# Designing a minibinder against bacterial serine acetyltransferase

The target is bacterial serine acetyltransferase, or possibly one domain of it: MINSYEAYMEYLNADKRALRVGDSFRDKFFHPIWKYQKLLRTLEYYMNCKRGFISKIVLLFLRYKFQKESIKLGFSISPNSCDMGLELGHYGDIIVNGKAKIGKNCTIAGAGILIGEDLKNPNAPTIGNNCYIGPGAKIIGNITIAEGTTIAANAVVIKNIIEPYTTYGGIPAKKISDKSVKQQ

The starting binder is a 94-residue miniprotein: MTVVDVLILIFKEIVKSKSEEDYAEPIEPLKHVLSVMEDDYEEEEDEDFDEEADKEFFEKALNIFEDYKKTGDIEKLKEQVKKLFKKANIDFDD

Predicted starting complex, target first:
């Protein structure tokens, strides 16, 4: 959680590295994912840390801009759900329930991803650090995903994943490898 | 409330400030609002700017802040803001 100016800068730098943003003019002004993640982290900073009349006005402005950018890119991601080093891999529908917690250095690789509640289990997933979530994956329910897990494309994960640094795939998802695309 | 209205409010607080401690609070919001507007402007997605006058105001505001980043001269920033408001017919008492 961004709880200080120093944490805010740390989150920005971690996200910038995760997205591999360079210093080119193109990366400065034509990187829609980086634009979105800067706005996400700035909104989190104002929500968590800033007080006062001017800061409340700026917060309303940031919420408006964040909503517009979210709709434009197809993202439904609540502030304070994703830890630092987030890589949103592509625009397109990425839906992360506001009760979900996503650890550090996670990749949400592409479109068609849902991280959400089950009707019978009103809470959302807790995802460990250093996970890779493949395009089209569904991760549903009050479940825990161990650090370093790779979720293969189009996998449907409805049970806890306890063993770190493995790969799960299929419908319903089962372990398919003792290896992960993420390194320990 | 327009994006330019937010900038005007922040600038009014900067001009009203009387000590260096007072300056620090409104400067950070100015930075963040300008950064968000700059990202939109450079993408040439003009739908967030209501009028050409708003773009001109933003460009001048950005130049004032860029100069402040280089010099750290808050009194010069205040003078430049007062000139900008005078040219734009903006009253500090509103």
């Amino acid at each position: 959680m961004i709880n200080s100016y120093e944490a805010y800068m740390e989150y920005l730098n971690a996200d910038k590295r995760a997205l591999r943003v360079g210093d080119s003019f193109r990366d400065k002004f034509f990187h829609p994912i980086w634009k979105y993640q800067k706005l996400l982290r700035t909104l989190e900073y104002y929500m968590n840390c800033k007080r006062g009349f001017i800061s409340k006005i700026v917060l309303l402005f940031l919420r408006y801009k964040f909503q517009k950018e979210s709709i434009k890119l197809g993202f439904s991601i609540s502030p304070n759900s994703c830890d630092m080093g987030l890589e949103l891999g592509h625009y397109g529908d990425i839906i992360v329930n506001g009760k979900a917690k996503i650890g550090k250095n996670c990749t949400i690789a592409g479109a068609g991803i849902l991280i959400g509640e089950d009707l019978k289990n009103p809470n959302a997933p807790t995802i460990g650090n250093n996970c890779y979530i493949g395009p089209g994956a569904k991760i549903i329910g009050n479940i825990t995903i161990a650090e370093g897990t790779t979720i293969a494309a189009n996998a449907v994960v409805i049970k806890n994943i306890i063993e770190p640094y493995t790969t799960y795939g299929g419908i319903p998802a089962k372990k398919i490898s003792d290896k992960s695309v993420k390194q320990q | 409330m327009t994006v330019v209205d937010v900038l005007i409010l922040i600038f009014k607080e900067i001009v009203k400030s009387k000590s260096e401690e007072d300056y620090a609070e409104p400067i950070e919001p100015l930075k963040h609002v300008l950064s968000v507007m700059e990202d939109d402007y450079e993408e040439e997605e003009d739908e967030d700017f209501d009028e050409e006058a708003d773009k001109e105001f933003f460009e001048k505001a950005l130049n004032i802040f860029e100069d402040y980043k280089k010099t750290g001269d808050i009194e010069k920033l205040k003078e430049q803001v007062k000139k900008l408001f005078k040219k734009a017919n903006i009253d500090f008492d509103d």

The site is mostly helical. On the target, Y45 and Y46 lie near K50, while I54, I57, V58 and F61 form a hydrophobic stretch and K35, K38, K65, K68 and K72 supply positive charge. The binder meets this surface mainly with helix 2 and the acidic loop after it, with help from helix 1.

All structures and binding effects here are computed, and none has been measured. A script chooses the replacements, and each variant is built on and compared with the incumbent, the best design so far.

## E28D/E38Q

Binder E28, in helix 2, lies against the target's Y45, hydrogen-bonds to it and forms a salt bridge with the target's K50. Binder E38, in the same helix, has no steady contact. How is E28D/E38Q expected to bind relative to the starting design?

Binding is likely impaired, and the starting design remains the incumbent. The variant has no reliable pose, so its contacts are unknown. One replacement shortens an interface side chain and the other removes a charge, and this variant cannot separate their effects.

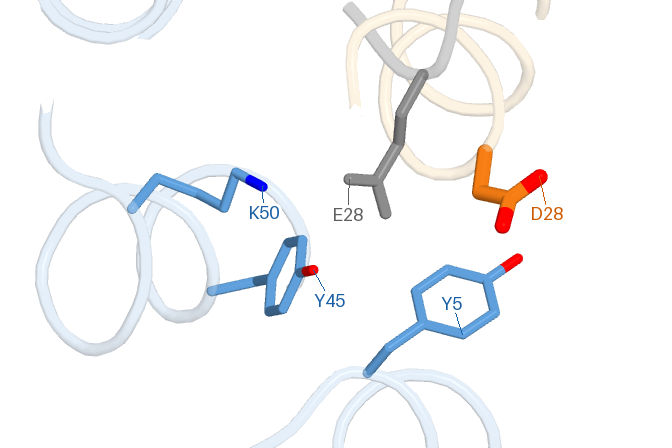
Binder replacement E28D is shown with target Y5, Y45 and K50, with the old side chain in gray, the new one in orange and target residues in blue. Only one of the repeated predictions is pictured each time, with dashes for its possible hydrogen bonds; a bond that most other predictions lack is treated as absent in the text.

## E28D

Here the binder's E28, the partner of target Y45 and K50, is shortened with no other change. Does E28D alone help or hurt?

It is predicted to hurt, again leaving no trustworthy pose, so E38Q is not needed to explain the previous loss. Aspartate keeps the charge but is one methylene shorter. In this design, the pose may depend on the extra reach and packing of glutamate.

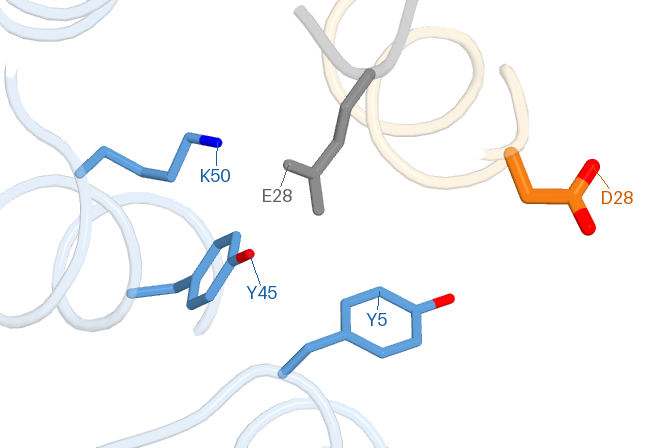
Binder E28D is shown with target Y5, Y45 and K50, with the variant laid onto the earlier design's pose.

## E28F

An aromatic ring now takes the place of the binder carboxylate that engages target Y45 and K50. Does E28F give the target a stronger partner than the incumbent?

No, the prediction is a weaker one, with no dependable placement. Phenylalanine could in principle stack on a tyrosine, but it can form neither the hydrogen bond nor the salt bridge, which probably matter more here.

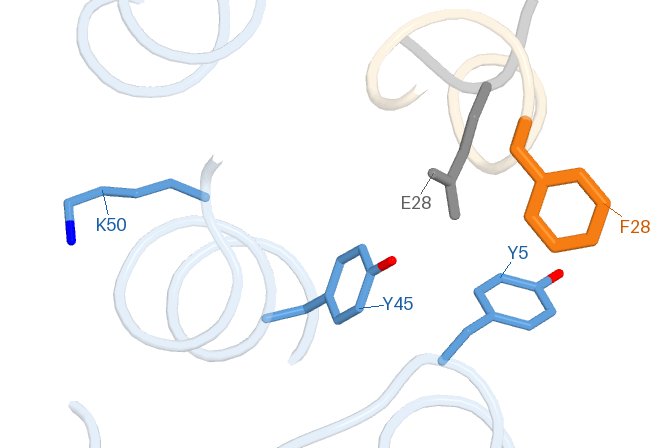
Binder E28F is shown with target Y5, Y45 and K50.

## L9Y/E28L

Binder L9, in helix 1, rests on the target's I57, while binder E28 holds the target's Y45 and K50. Does binding get worse or better with L9Y/E28L?

Worse, most likely, and the complex cannot be placed with confidence. Leucine, like phenylalanine, lacks the carboxylate at binder position 28. That could account for the loss, although the bulkier tyrosine at position 9 may contribute.

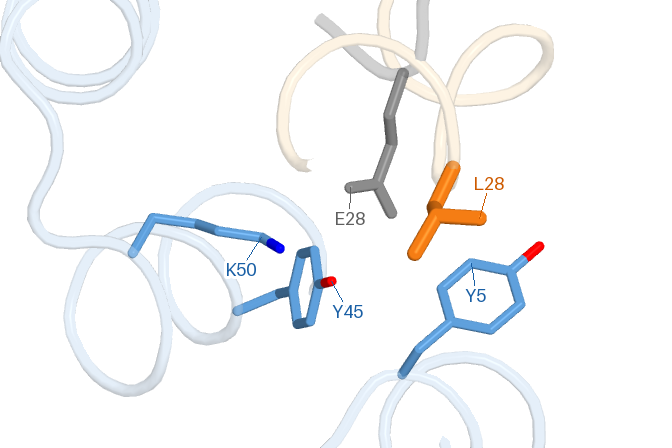
Binder E28L is shown with target Y5, Y45 and K50.

## K31A/M37R

In binder helix 2, K31 grazes the target's Y5 and M37 grazes the target's F61. What is the binding verdict on K31A/M37R?

The computed verdict is unfavorable, with weaker binding and no settled pose. Arginine may be unwelcome near the target's F61 and surrounding lysines, but such faint original contacts cannot show which replacement is responsible.

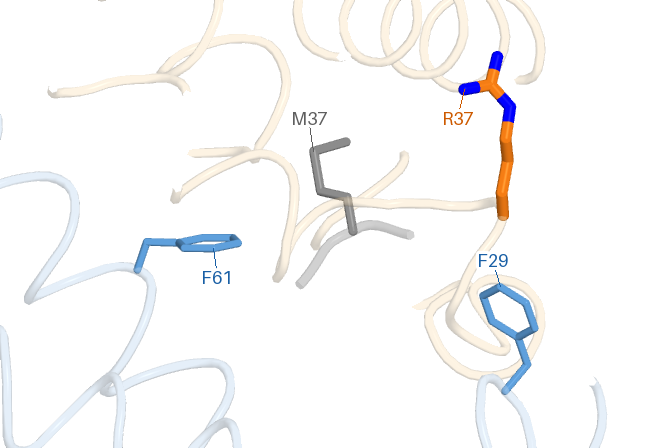
Binder M37R is shown with target F29 and F61, with the variant laid onto the earlier design's pose.

## I10A/H32Q

Binder I10, in helix 1, only brushes target I54 and V58. Binder H32, in helix 2, nestles among target T42, Y45 and Y46 and hydrogen-bonds to Y46. In what direction, if any, does I10A/H32Q move binding?

Downward, by prediction, and no convincing pose emerges. Glutamine can form hydrogen bonds but has no ring to lay against the tyrosines. Alanine at position 10 also removes hydrophobic bulk, so either replacement could be the cause.

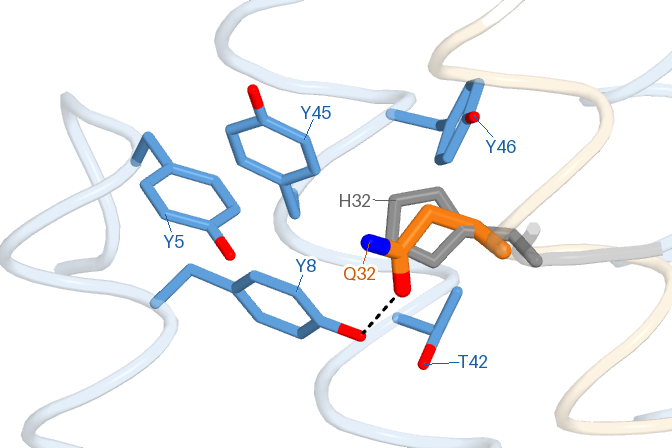
Binder H32Q is shown with target Y5, Y8, T42, Y45 and Y46.

## E25D

Binder E25, in helix 2, makes only glancing contact with the target's R51. What outcome is expected for E25D relative to the incumbent?

Binding is likely impaired, and the pose is again uncertain. The contacts do not explain this. Sensitivity to so conservative a replacement suggests that the starting interface, still the incumbent, is marginal.

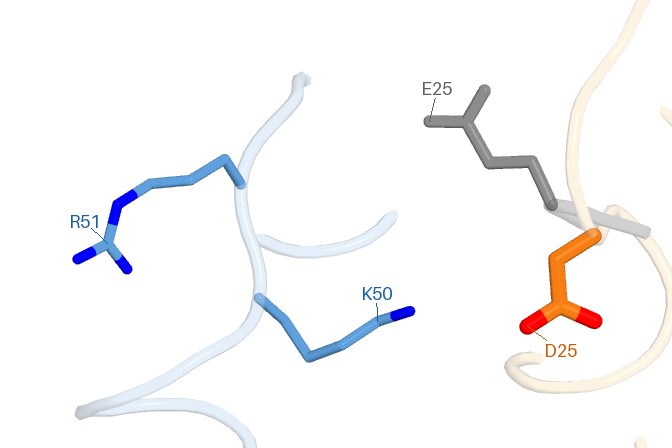
Binder E25D is shown with target K50 and R51.

## P29D

Binder P29 sits in helix 2 and leans on the target's I54. Does P29D help or hurt?

It is predicted to help greatly, and this variant becomes the incumbent. Binder D29 hydrogen-bonds to target Y46 and S55, packs against target Y46 and V58, and forms a salt bridge with target K50.

The neighborhood adjusts too. Binder E25 gains a salt bridge to target K50 and a hydrogen bond to target S55, and binder M1 reaches target I57. Binder V33 and V36 lose contact with target F61, and V36 also leaves target K65.

The likely reason for the gain is that a short carboxylate satisfies a cluster of hydroxyl and amino groups that proline cannot. Removing proline also restores a backbone NH, which may steady the helix.

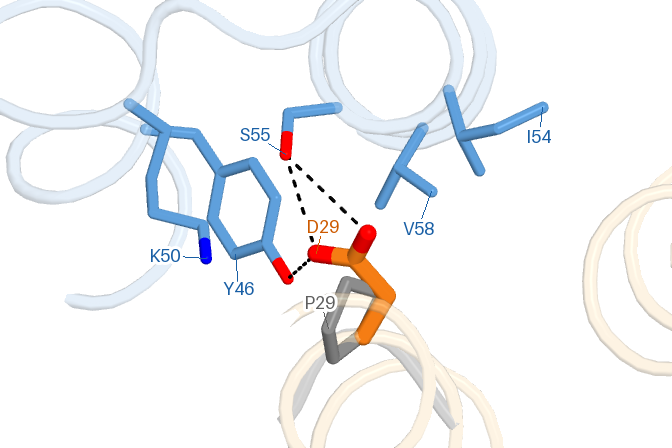
Binder P29D is shown with target Y46, K50, I54, S55 and V58.

## K31H

In the new incumbent, binder K31 hydrogen-bonds to the target's Y5. Does K31H give the target a stronger partner?

No, the modelled partner is about equivalent, and the incumbent stays. The binder's histidine makes no lasting contact with the target, which suggests that the bond to Y5 contributes little in this design.

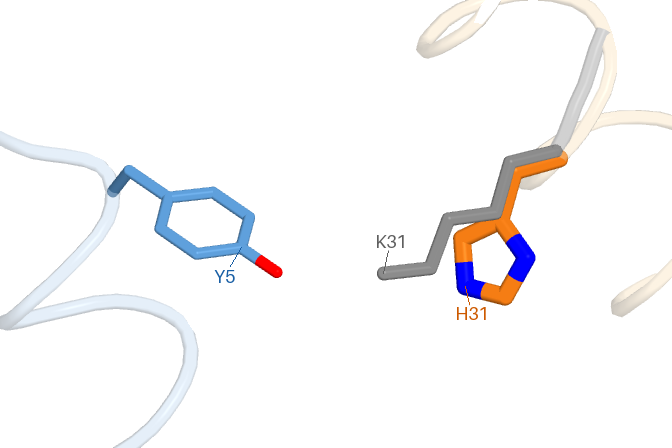
Binder K31H is shown with target Y5.

## H32Y

Binder H32 now lies against target Y8, Y45 and Y46. Does binding get worse or better with H32Y?

Most likely neither, so the replacement is not kept. Binder Y32 retains those neighbors and adds target T42. Binder V33 and V36 regain target F61, and V36 trades target L62 for K65. Meanwhile binder V6 leaves target F61, and binder K31 loses its bond to target Y5. Either ring seems to suit this aromatic patch, with gains and losses roughly cancelling.

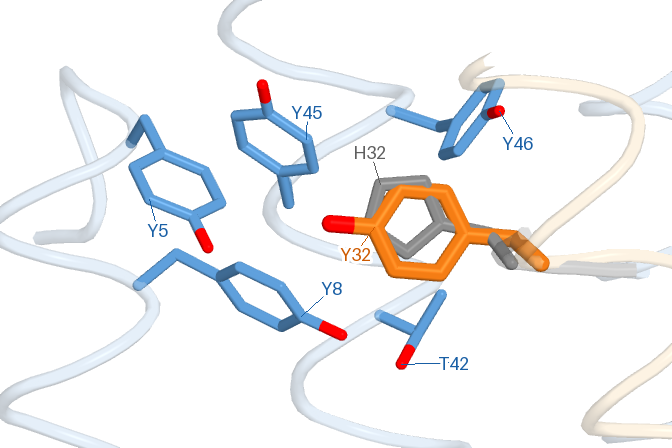
Binder H32Y is shown with target Y5, Y8, T42, Y45 and Y46.

## L9K/E28D

Binder L9 still touches target I57, and binder E28 still engages target Y45 and K50. What is the verdict on L9K/E28D, now built on the design carrying P29D?

The prediction is indifferent, with no real change in binding and no new incumbent. Binder K9 still rests on target I57, presumably through its aliphatic stem. Binder D28 keeps the hydrogen bond and salt bridge, although it no longer packs against target Y45. Among other shifts, binder H32 gains a hydrogen bond to target Y8.

E28D is unfavorable in the starting design but tolerated here. Binder D29 plausibly secures this region well enough for a shorter acid to serve, though a contribution from L9K cannot be excluded.

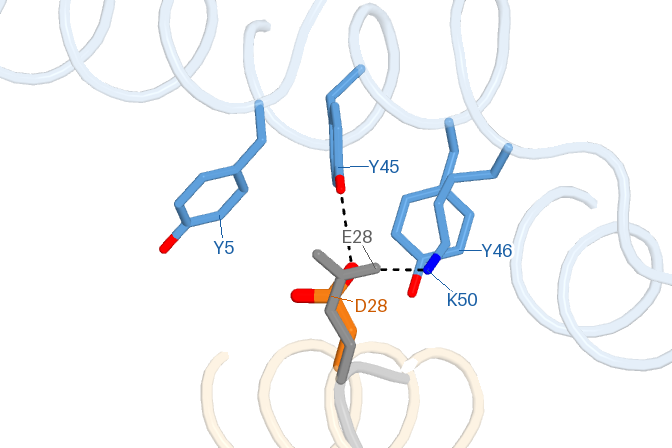
Binder E28D is shown with target Y5, Y45, Y46 and K50.

## S35N/D39N

Further along binder helix 2, S35 skims the target's K38, while D39 lies against target K35 and forms a salt bridge with target K38. Which way, if any, does S35N/D39N move binding?

Predicted binding stays put, and so does the incumbent. Binder N35 remains only marginally in touch with target K38. Binder N39 gives up the aspartate's contacts and hydrogen-bonds to the backbone of target K28. The new bond may offset the lost salt bridge, or that bridge may be worth little.

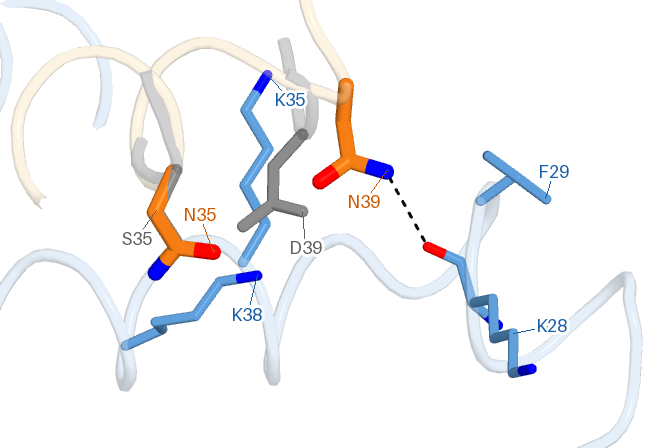
Binder D39N and S35N are shown with target K28, F29, K35 and K38.

## E42M/V81S

Binder E42, late in helix 2, scarcely reaches the target's F30. Binder V81, in helix 4, has no regular target contact. How is E42M/V81S expected to compare with the incumbent?

Binding is likely improved, and both replacements are carried forward. Binder M42 settles against target F29, and binder E43 gains contact with target F30, although binder E45 comes near the like-charged target E69. Binder S81 stays out of the interface.

Flexible, nonpolar methionine suits a phenylalanine surface better than glutamate does, which offers a plausible explanation. Neither replacement is tested alone, however, so the credit belongs to the pair.

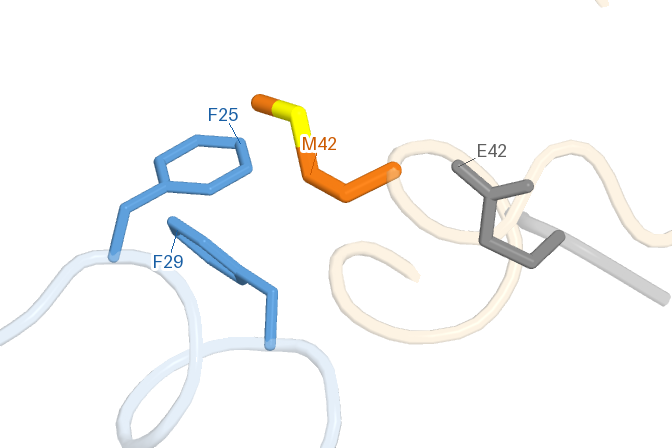
Binder E42M is shown with target F25 and F29, with the old binder laid onto the new pose.

## V15I

Binder V15, in helix 1, makes no sustained contact with the target. Does V15I help or hurt?

It helps, according to the prediction, and joins the incumbent. Binder I15 does not engage the target either. Elsewhere, binder E43 gains a salt bridge with target K72 and leaves target F30, while binder M1 and M37 lose target I57 and K65, respectively. These shifts do not clearly explain the gain. The larger side chain may improve the binder's own packing.

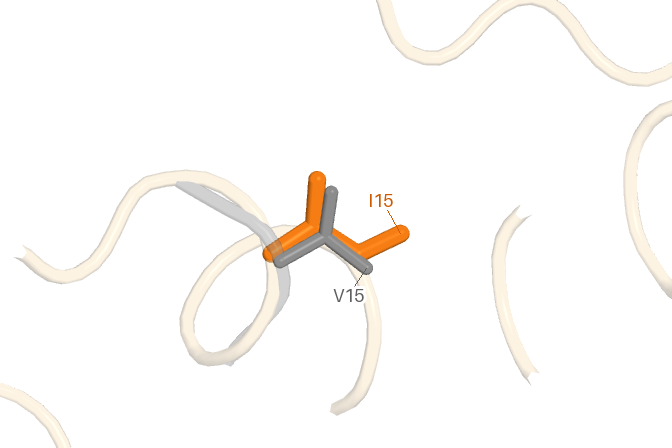
Binder V15I is shown, with no target residue near enough to be drawn.

## E28R/D39Q

Binder E28 pairs with target Y45 and K50, and binder D39 with target K35 and K38. Does E28R/D39Q give the target a stronger partner?

No, a weaker one is predicted, and the incumbent stands. Binder R28 loses the glutamate's interactions and only grazes target Y5 and Y46. Binder Q39 hydrogen-bonds to the backbone of target K28 and H31 and packs against those residues and target F29 and K35. Binder H32 loses target T42, and binder V33 and V36 lose target F61, although V36 picks up target T42 and L62.

Placing a positive charge beside target K50 is the likelier problem, given that an amide at binder position 39 is tolerated in S35N/D39N. The two effects are not isolated here, however.

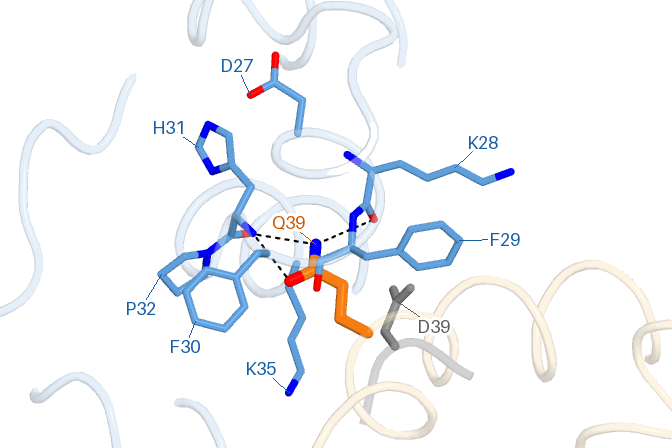
Binder D39Q is shown with target D27, K28, F29, F30, H31, P32 and K35.

## The best design

The best design carries V15I/P29D/E42M/V81S. It has a confidently modelled interface and is predicted to bind far better than the starting design.

Its sequence is: MTVVDVLILIFKEIIKSKSEEDYAEPIEDLKHVLSVMEDDYMEEEDEDFDEEADKEFFEKALNIFEDYKKTGDIEKLKEQSKKLFKKANIDFDD

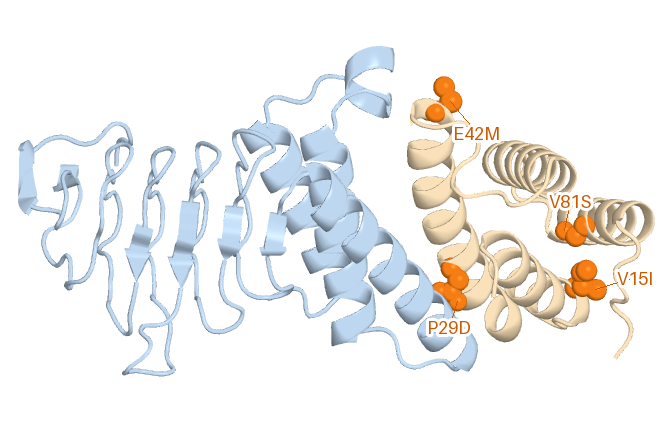
The whole final complex is shown with the target in pale blue, the binder in pale orange and the side chains that differ from the start as orange spheres.

## What this target wants

The predictions favor, above all, acidic side chains around the target's K50. Aspartate at binder position 29 gives the large gain and also bonds to target Y46. Binder E25 reaches target K50 and S55, and binder E28 joins target Y45 and K50. Aspartate can serve at position 28 in a design carrying D29, but glutamate is the safer choice.

A ring, either histidine or tyrosine, suits binder position 32 among the target's tyrosines. Nonpolar binder residues V3, L9, V33, V36 and M37 cover the target's hydrophobic stretch around I57, V58 and F61. Methionine at binder position 42 meets target F29, with support only from its pairing with V81S, and isoleucine is favored at position 15 despite lying outside the interface.

Binder D39, D40, E43, E44 and D48 complement the target's lysines, although most are untested and position 39 can accept asparagine alongside S35N. The binder's bond from K31 to target Y5 appears dispensable.

The predictions argue against proline at binder position 29 and against nonpolar or positive side chains at position 28. They also suggest caution in shortening E25 or removing the ring at position 32, although both warnings come from the apparently fragile starting design, and the second from a paired replacement.